# Nanobody side chains at the surface of VP5

The target was VP5: MINGLYSIRDTKIGYQPPIALQSDGVACRAFREAMANKNQWPYTEDYEIWRVGQMDTETGMITACMPEYLMGGKDCAVE

The starting nanobody was: EVQLVESGGGLVQAGGSLRLSCVASGIDISDDFLAWYRQPPGNERDWVATIYRRRTTYADSVKGRFTVSRDNAKNTLYLQMNSLEPEDTATYYCWDIDHDIWGQGTLVTVSS

Computed backbone of the complex, before any changes:
Amino acid sequence: MINGLYSIRDTKIGYQPPIALQSDGVACRAFREAMANKNQWPYTEDYEIWRVGQMDTETGMITACMPEYLMGGKDCAVE
Amino acid sequence: EVQLVESGGGLVQAGGSLRLSCVASGIDISDDFLAWYRQPPGNERDWVATIYRRRTTYADSVKGRFTVSRDNAKNTLYLQMNSLEPEDTATYYCWDIDHDIWGQGTLVTVSS
């Protein structure tokens, strides 16, 4: 099974360690939920979610890709 | 079944304009995060723009020239492209982020 590898990028600091998730849509949903938690993620405007690779969950093989921007904290603003 | 279908691509001279459409069927996109991406020939796919409700965001390379919008009554996402440059040549894709569905793409070729 192939999962994507997703990293939250802080535009001031850099990329956090990636996590494996089933798809880009799952990653964006998780990111939107994370951005609602201002106690853990207080600088919402500085965070972005990027796909940086993929992982075969049966073999453990990781393959890098050119980082692809998916979504930013600015997209998640509460009205 | 469920799909997104892009249209409106074609050949245009530099400085020209095109409007791309992305029509959804089998799903309602009216309250979804939607995005446009493009893939230049022989290159990686690049993010272009994202829309959610009234909020829009754009890649720096297209700000001021491209406008994303939606018509919820027609279940359709649009990309208005103005002041086109040869660098805008690419296959353009729409993505419904919430349903995780991509369109097939529509080719835009900008000649100098």

All structures and binding effects described here were predicted by computation; none was measured.

## The CDR3 and CDR1 loops

The first candidate, R54G+D100N, was predicted to bind far more weakly than the starting design, which remained the current lead. In the binder's CDR3, Asp100 had hydrogen-bonded to target Ser23 and to the backbone of target Gly25, whereas Arg54 in CDR2 had no consistent partner. Asparagine keeps the size of aspartate but loses its charge, which may have weakened those bonds. However, the variant could not be placed reliably on VP5, and neither substitution was tested alone.

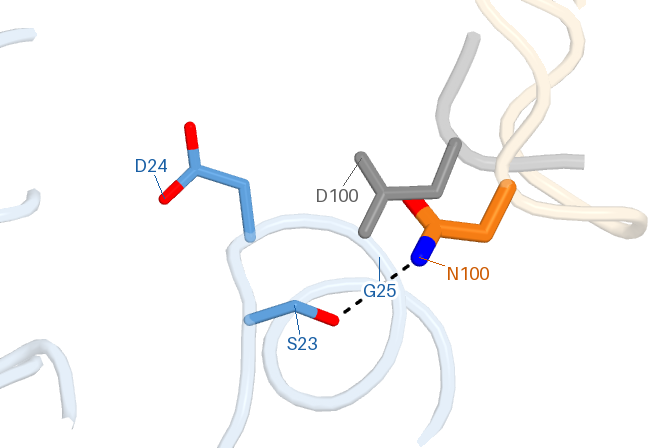
D100N is shown with the old side chain in gray, the new one in orange, and target Ser23, Asp24 and Gly25 in blue. Only one of the repeated predictions is pictured each time, with dashes for its possible hydrogen bonds; the text counts only contacts that most of the models share.

With F33L, predicted affinity decreased sharply. The ring of Phe33, in the binder's CDR1, had rested against target Arg32, Met71 and Asp75. Leucine is also hydrophobic but is smaller and lacks a flat face, so in this sequence background it perhaps left the patch poorly filled. No dependable binding geometry emerged to confirm that.

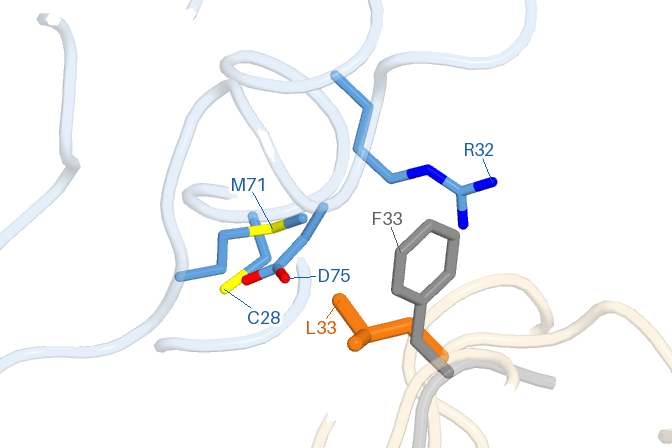
F33L is shown among target Cys28, Arg32, Met71 and Asp75.

The R54K+D100Y candidate ranked far worse than the current lead. Lysine preserved the positive charge at binder position 54, while tyrosine put a bulky neutral ring where a small carboxylate had met target Ser23 and Gly25. The tyrosine seemed the likelier cause, although the two changes came together and their new contacts were uncertain.

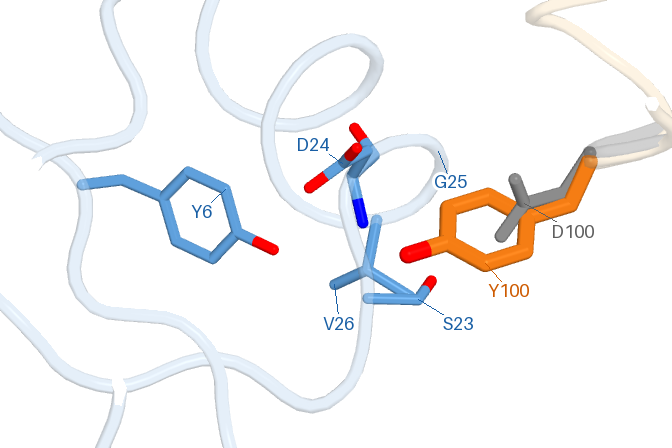
D100Y, overlaid on the earlier design's pose, is shown near target Tyr6, Ser23, Gly25 and Val26.

D31N was predicted to bind more weakly. Asp31, in the binder's CDR1, had made no lasting contact with VP5, and the asparagine variant had no well-defined placement. The substitution removed a negative charge, but the contacts did not explain the result.

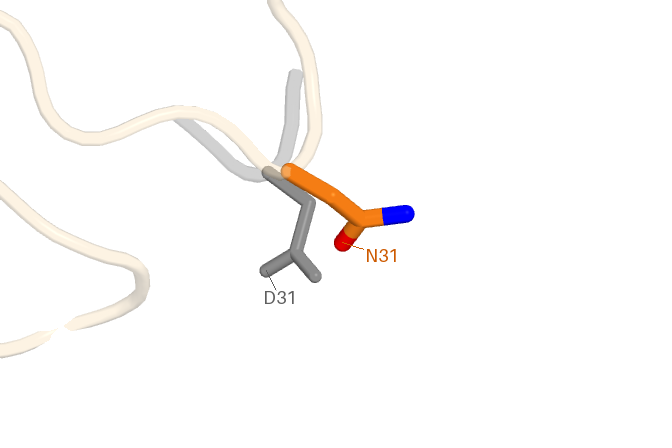
D31N is shown with no target residue close enough to be drawn.

## Around target Asp75 and the CDR3 contacts

For F33W+R55T, predicted affinity decreased greatly. Binder Phe33 and the CDR2 residue Arg55 had both lain against target Asp75. Tryptophan may have crowded the space beside target Met71, while threonine removed a long, positive side chain from beside an acid. Either could have mattered, and the modelled complex was too uncertain to distinguish them.

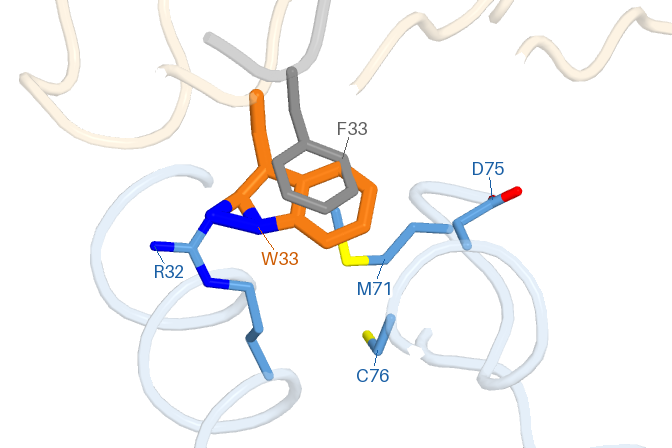
F33W is shown with target Arg32, Met71, Asp75 and Cys76.

T57S+D100S ranked far worse. Thr57 in the binder's CDR2 had hydrogen-bonded to target Asp75, and serine retains the hydroxyl needed for that. At binder position 100, by contrast, serine gave up both charge and reach toward target Ser23 and Gly25. That was plausibly the more costly change, though no trustworthy arrangement of the two proteins was found.

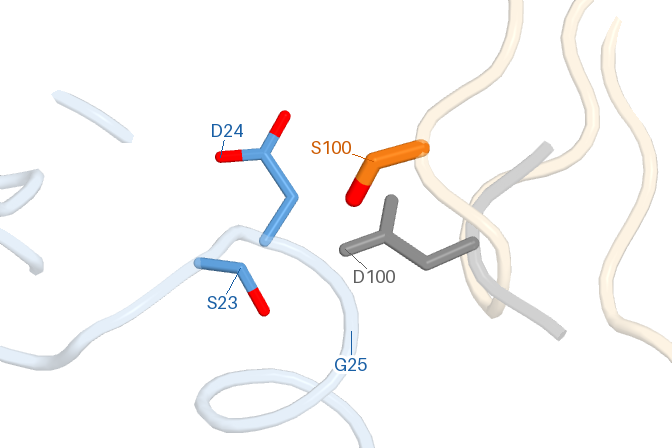
D100S is shown beside target Ser23, Asp24 and Gly25.

The candidate carrying R55F+D98S was predicted to bind much more weakly. Asp98 in the binder's CDR3 had formed a salt bridge with target Arg32, and binder Arg55 had sat against target Asp75. Both replacements were neutral, so lost charge complementarity was a reasonable inference. Where the new side chains would lie remained unresolved.

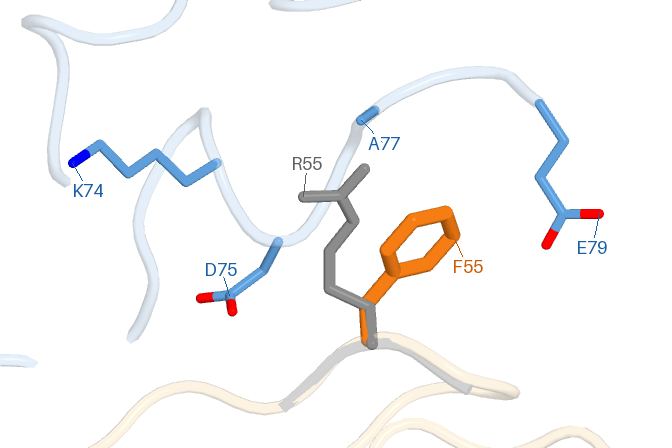
R55F, superimposed on the earlier design's pose, is shown with target Lys74, Asp75, Ala77 and Glu79.

R55K+D100Y brought a large decrease in predicted affinity. Lysine kept a positive charge available for target Asp75, but tyrosine removed the carboxylate that had bonded to target Ser23 and Gly25. The new contacts could not be assigned. Binder Tyr100 had now fared poorly alongside two different conservative substitutions, which cast suspicion on it without isolating its effect.

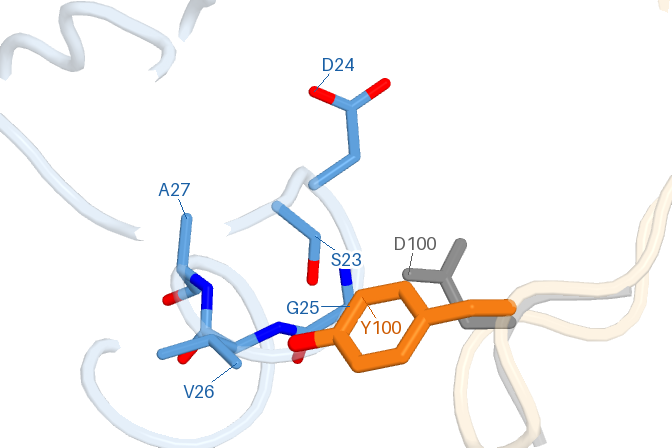
D100Y is laid onto the earlier design's pose beside the target stretch from Ser23 to Ala27.

The single substitution T50A ranked far worse than the current lead. Thr50, in the binder's CDR2, had packed against target Asp75, and with alanine the nanobody found no convincing position on VP5. Alanine lacks threonine's hydroxyl and branching methyl group, suggesting that one or both helped support this contact or the local shape of the binder.

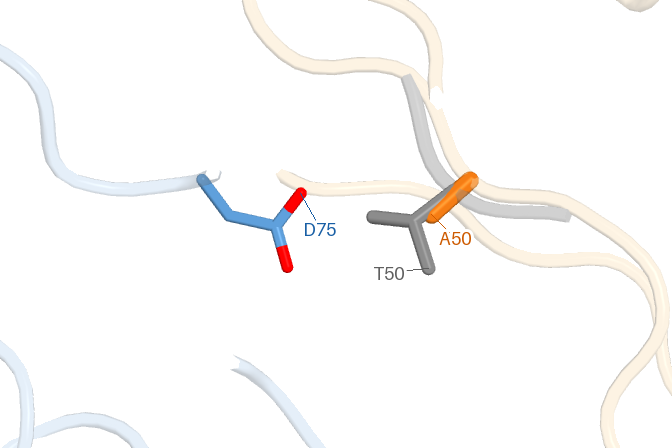
T50A is shown on the earlier design's pose next to target Asp75.

I97P was predicted to bind more weakly. Ile97 in the binder's CDR3 had made hydrophobic contact with target Cys28 and Met71. Proline restricts the backbone and removes its amide hydrogen, so it may have distorted the loop that also carried Asp98 and Asp100. The variant's structure on the target was too doubtful to check this.

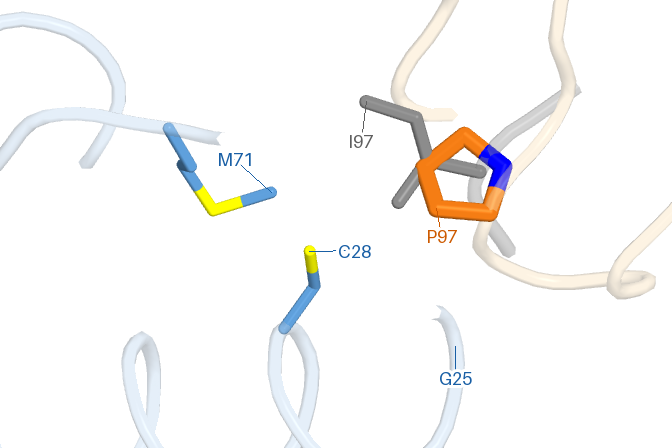
I97P is shown near target Gly25, Cys28 and Met71.

T57S+I97A was predicted to bind more tightly and became the current lead. Binder Ser57 preserved the hydrogen bond to target Asp75. Binder Ala97 only grazed target Gly25, Cys28 and Met71, where isoleucine had packed against the latter two, and binder Phe33 lost its contact with target Arg32. Reduced contact offered no obvious explanation for the gain. Smaller side chains might have let the surfaces settle together more comfortably, but neither substitution could be credited alone.

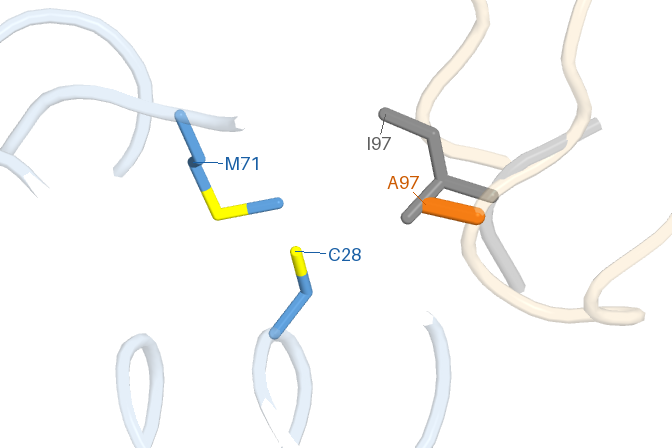
I97A is shown with target Cys28 and Met71.

## CDR3 along the target helix from Asp24 to Arg32

Added to the current lead, D98I+D100S decreased predicted affinity steeply. Isoleucine could not reproduce the salt bridge from binder Asp98 to target Arg32, and serine offered a shorter, uncharged partner for target Ser23 and Gly25. No reliable complex was obtained. Removing both acids probably deprived CDR3 of its polar anchors.

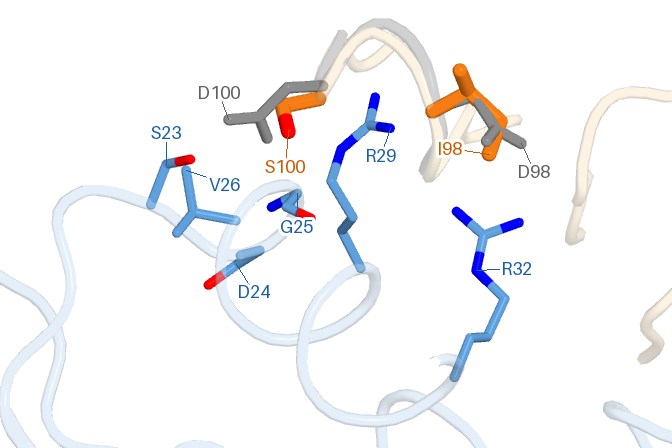
D98I+D100S, overlaid on the earlier design's pose, is shown with target Ser23, Gly25, Arg29 and Arg32.

The R53W+W95I candidate ranked far worse. In the current lead, the broad ring of CDR3 Trp95 had covered target Asp24, Cys28 and Leu70, while CDR2 Arg53 had only brushed target Val78. Isoleucine seemed unlikely to span the same surface. A bulky tryptophan at binder position 53 could also have interfered, and the uncertain placement left both possibilities open.

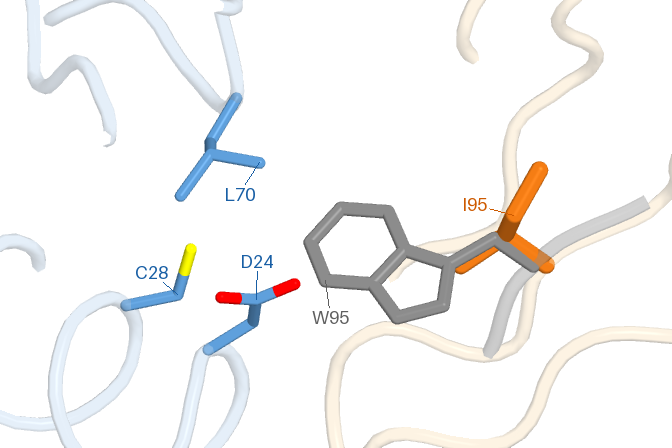
W95I is shown on the earlier design's pose with target Asp24, Cys28 and Leu70.

D98E+D100A was predicted to bind far more weakly. Glutamate retained the charge that had paired binder position 98 with target Arg32, though on a longer arm. Alanine at binder position 100 had no side-chain group able to hydrogen-bond to target Ser23 or Gly25. The new interface was poorly defined, but the result was consistent with a need for an acid at position 100.

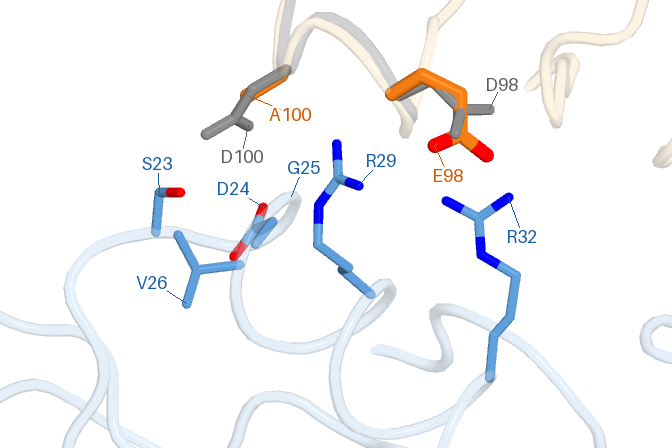
D98E+D100A is superimposed on the earlier design's pose near target Ser23, Gly25, Arg29 and Arg32.

## The Met71 patch and its polar surroundings

With S30E+F33L, predicted affinity increased, and both CDR1 substitutions joined T57S+I97A in the current lead. Binder position 30 had no persistent target contact as either serine or glutamate. Binder Leu33 kept phenylalanine's contact with target Met71 but not that with Asp75. CDR2 meanwhile gained packing: Thr50 against target Asp75, Tyr52 against target Arg32, and Ser57 against target Lys74.

F33L alone had ranked far worse in the starting design, so its effect appeared to depend on context. The smaller side chain may have let CDR2 approach more closely here, but whether this required binder Glu30, the earlier substitutions or both was not established.

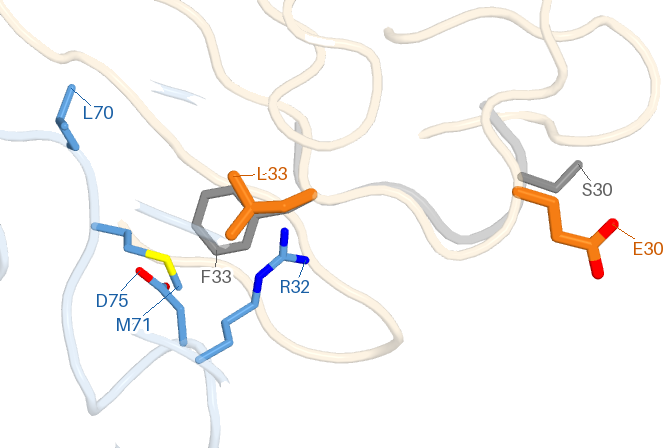
S30E+F33L is shown with target Arg32, Leu70, Met71 and Asp75.

D100E ranked better and was carried forward into the current lead. Binder Glu100 kept the hydrogen bond to target Ser23 and lay against target Gly25, although the bond to that residue's backbone was gone. Because the substitution came alone, the gain could be assigned to it. A carboxylate with slightly more reach apparently suited this site, and the backbone bond seemed dispensable.

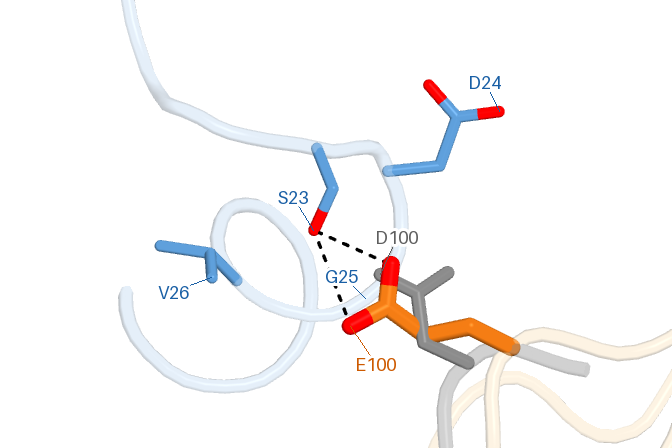
D100E is shown beside target Ser23, Asp24, Gly25 and Val26.

The T50I+R54W candidate was predicted to bind much more weakly. Binder Thr50 had rested on target Asp75, and binder Arg54 had made only glancing contact with target Glu79. Both became hydrophobic residues, which would be poor companions for those acids, although no credible geometry was available to show it. Together with T50A, this suggested a preference for threonine's size and polarity at position 50.

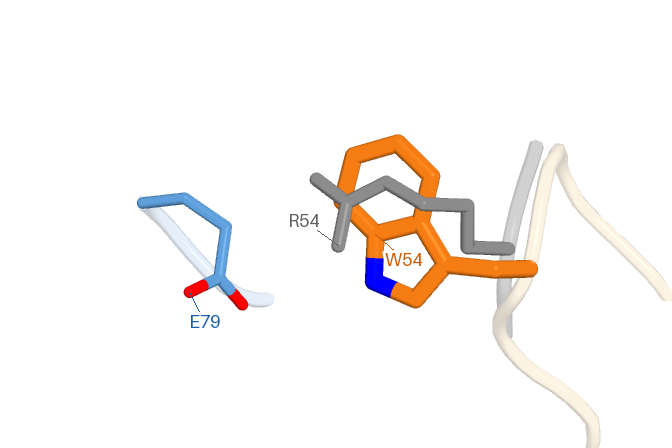
R54W is laid onto the earlier design's pose near target Glu79.

For L33E+E100L, predicted affinity decreased markedly, and the current lead was retained. A charged side chain replaced the binder leucine that had touched hydrophobic target Met71, while a hydrocarbon replaced the binder acid that had bonded to target Ser23. Each site plausibly received unsuitable chemistry, but the variant's contacts were indeterminate and the two effects could not be separated.

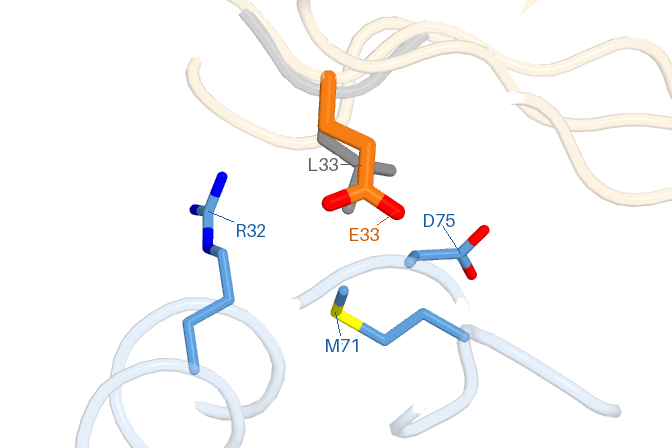
L33E is shown on the earlier design's pose with target Arg32, Met71 and Asp75.

## The interface as a whole

The best design overall carried S30E+F33L+T57S+I97A+D100E. It ranked far better than the starting nanobody, and its interface was predicted with moderate confidence.

Its sequence was: EVQLVESGGGLVQAGGSLRLSCVASGIDIEDDLLAWYRQPPGNERDWVATIYRRRTSYADSVKGRFTVSRDNAKNTLYLQMNSLEPEDTATYYCWDADHEIWGQGTLVTVSS

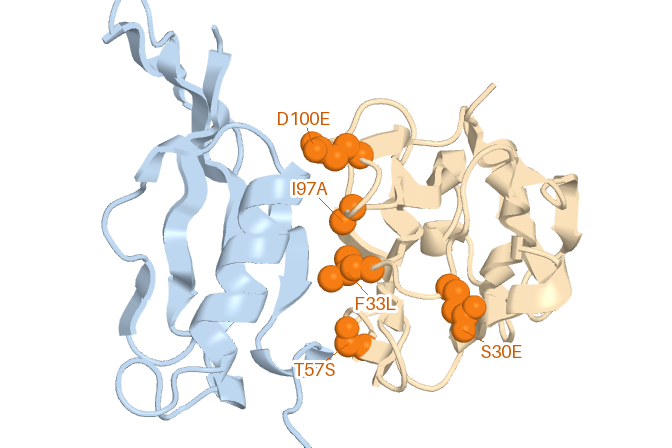
The final complex is shown with VP5 in pale blue, the binder in pale orange, and the side chains that differ from the start as orange spheres.

In the binder's CDR3, the predictions favored acids at positions 98 and 100 and a broad aromatic ring at 95. In the final model, Asp98 formed salt bridges with target Arg29 and Arg32, Glu100 hydrogen-bonded to target Ser23, and Trp95 lay on target Asp24 and Cys28. Every candidate that gave up one of these features ranked far worse, though each carried two substitutions.

Near target Met71, the favored combination was modest in size and nonpolar: binder Leu33 with Ala97, in the company of Glu30 and Ser57. Around target Asp75, it was hydroxyl-bearing side chains at binder positions 50 and 57, with Arg55 alongside, while binder Tyr52 met target Arg32. The framework also took part, with Tyr37 and Trp47 against the target's Glu68–Tyr69 strand, Glu44 against target Met66, and Arg45 in a salt bridge with target Glu68. Alternatives at those framework positions and at Tyr52 went untested.

As single substitutions in the starting binder, the predictions disfavored proline at 97, alanine at 50, asparagine at 31 and leucine at 33. Paired substitutions also argued, less directly, against tryptophan or glutamate at 33 and against hydrophobic replacements in CDR2 near the target's acids. What they favored was a binder that kept its charged and hydrogen-bonding anchors and paired them with compact nonpolar side chains, chosen together, beside target Met71.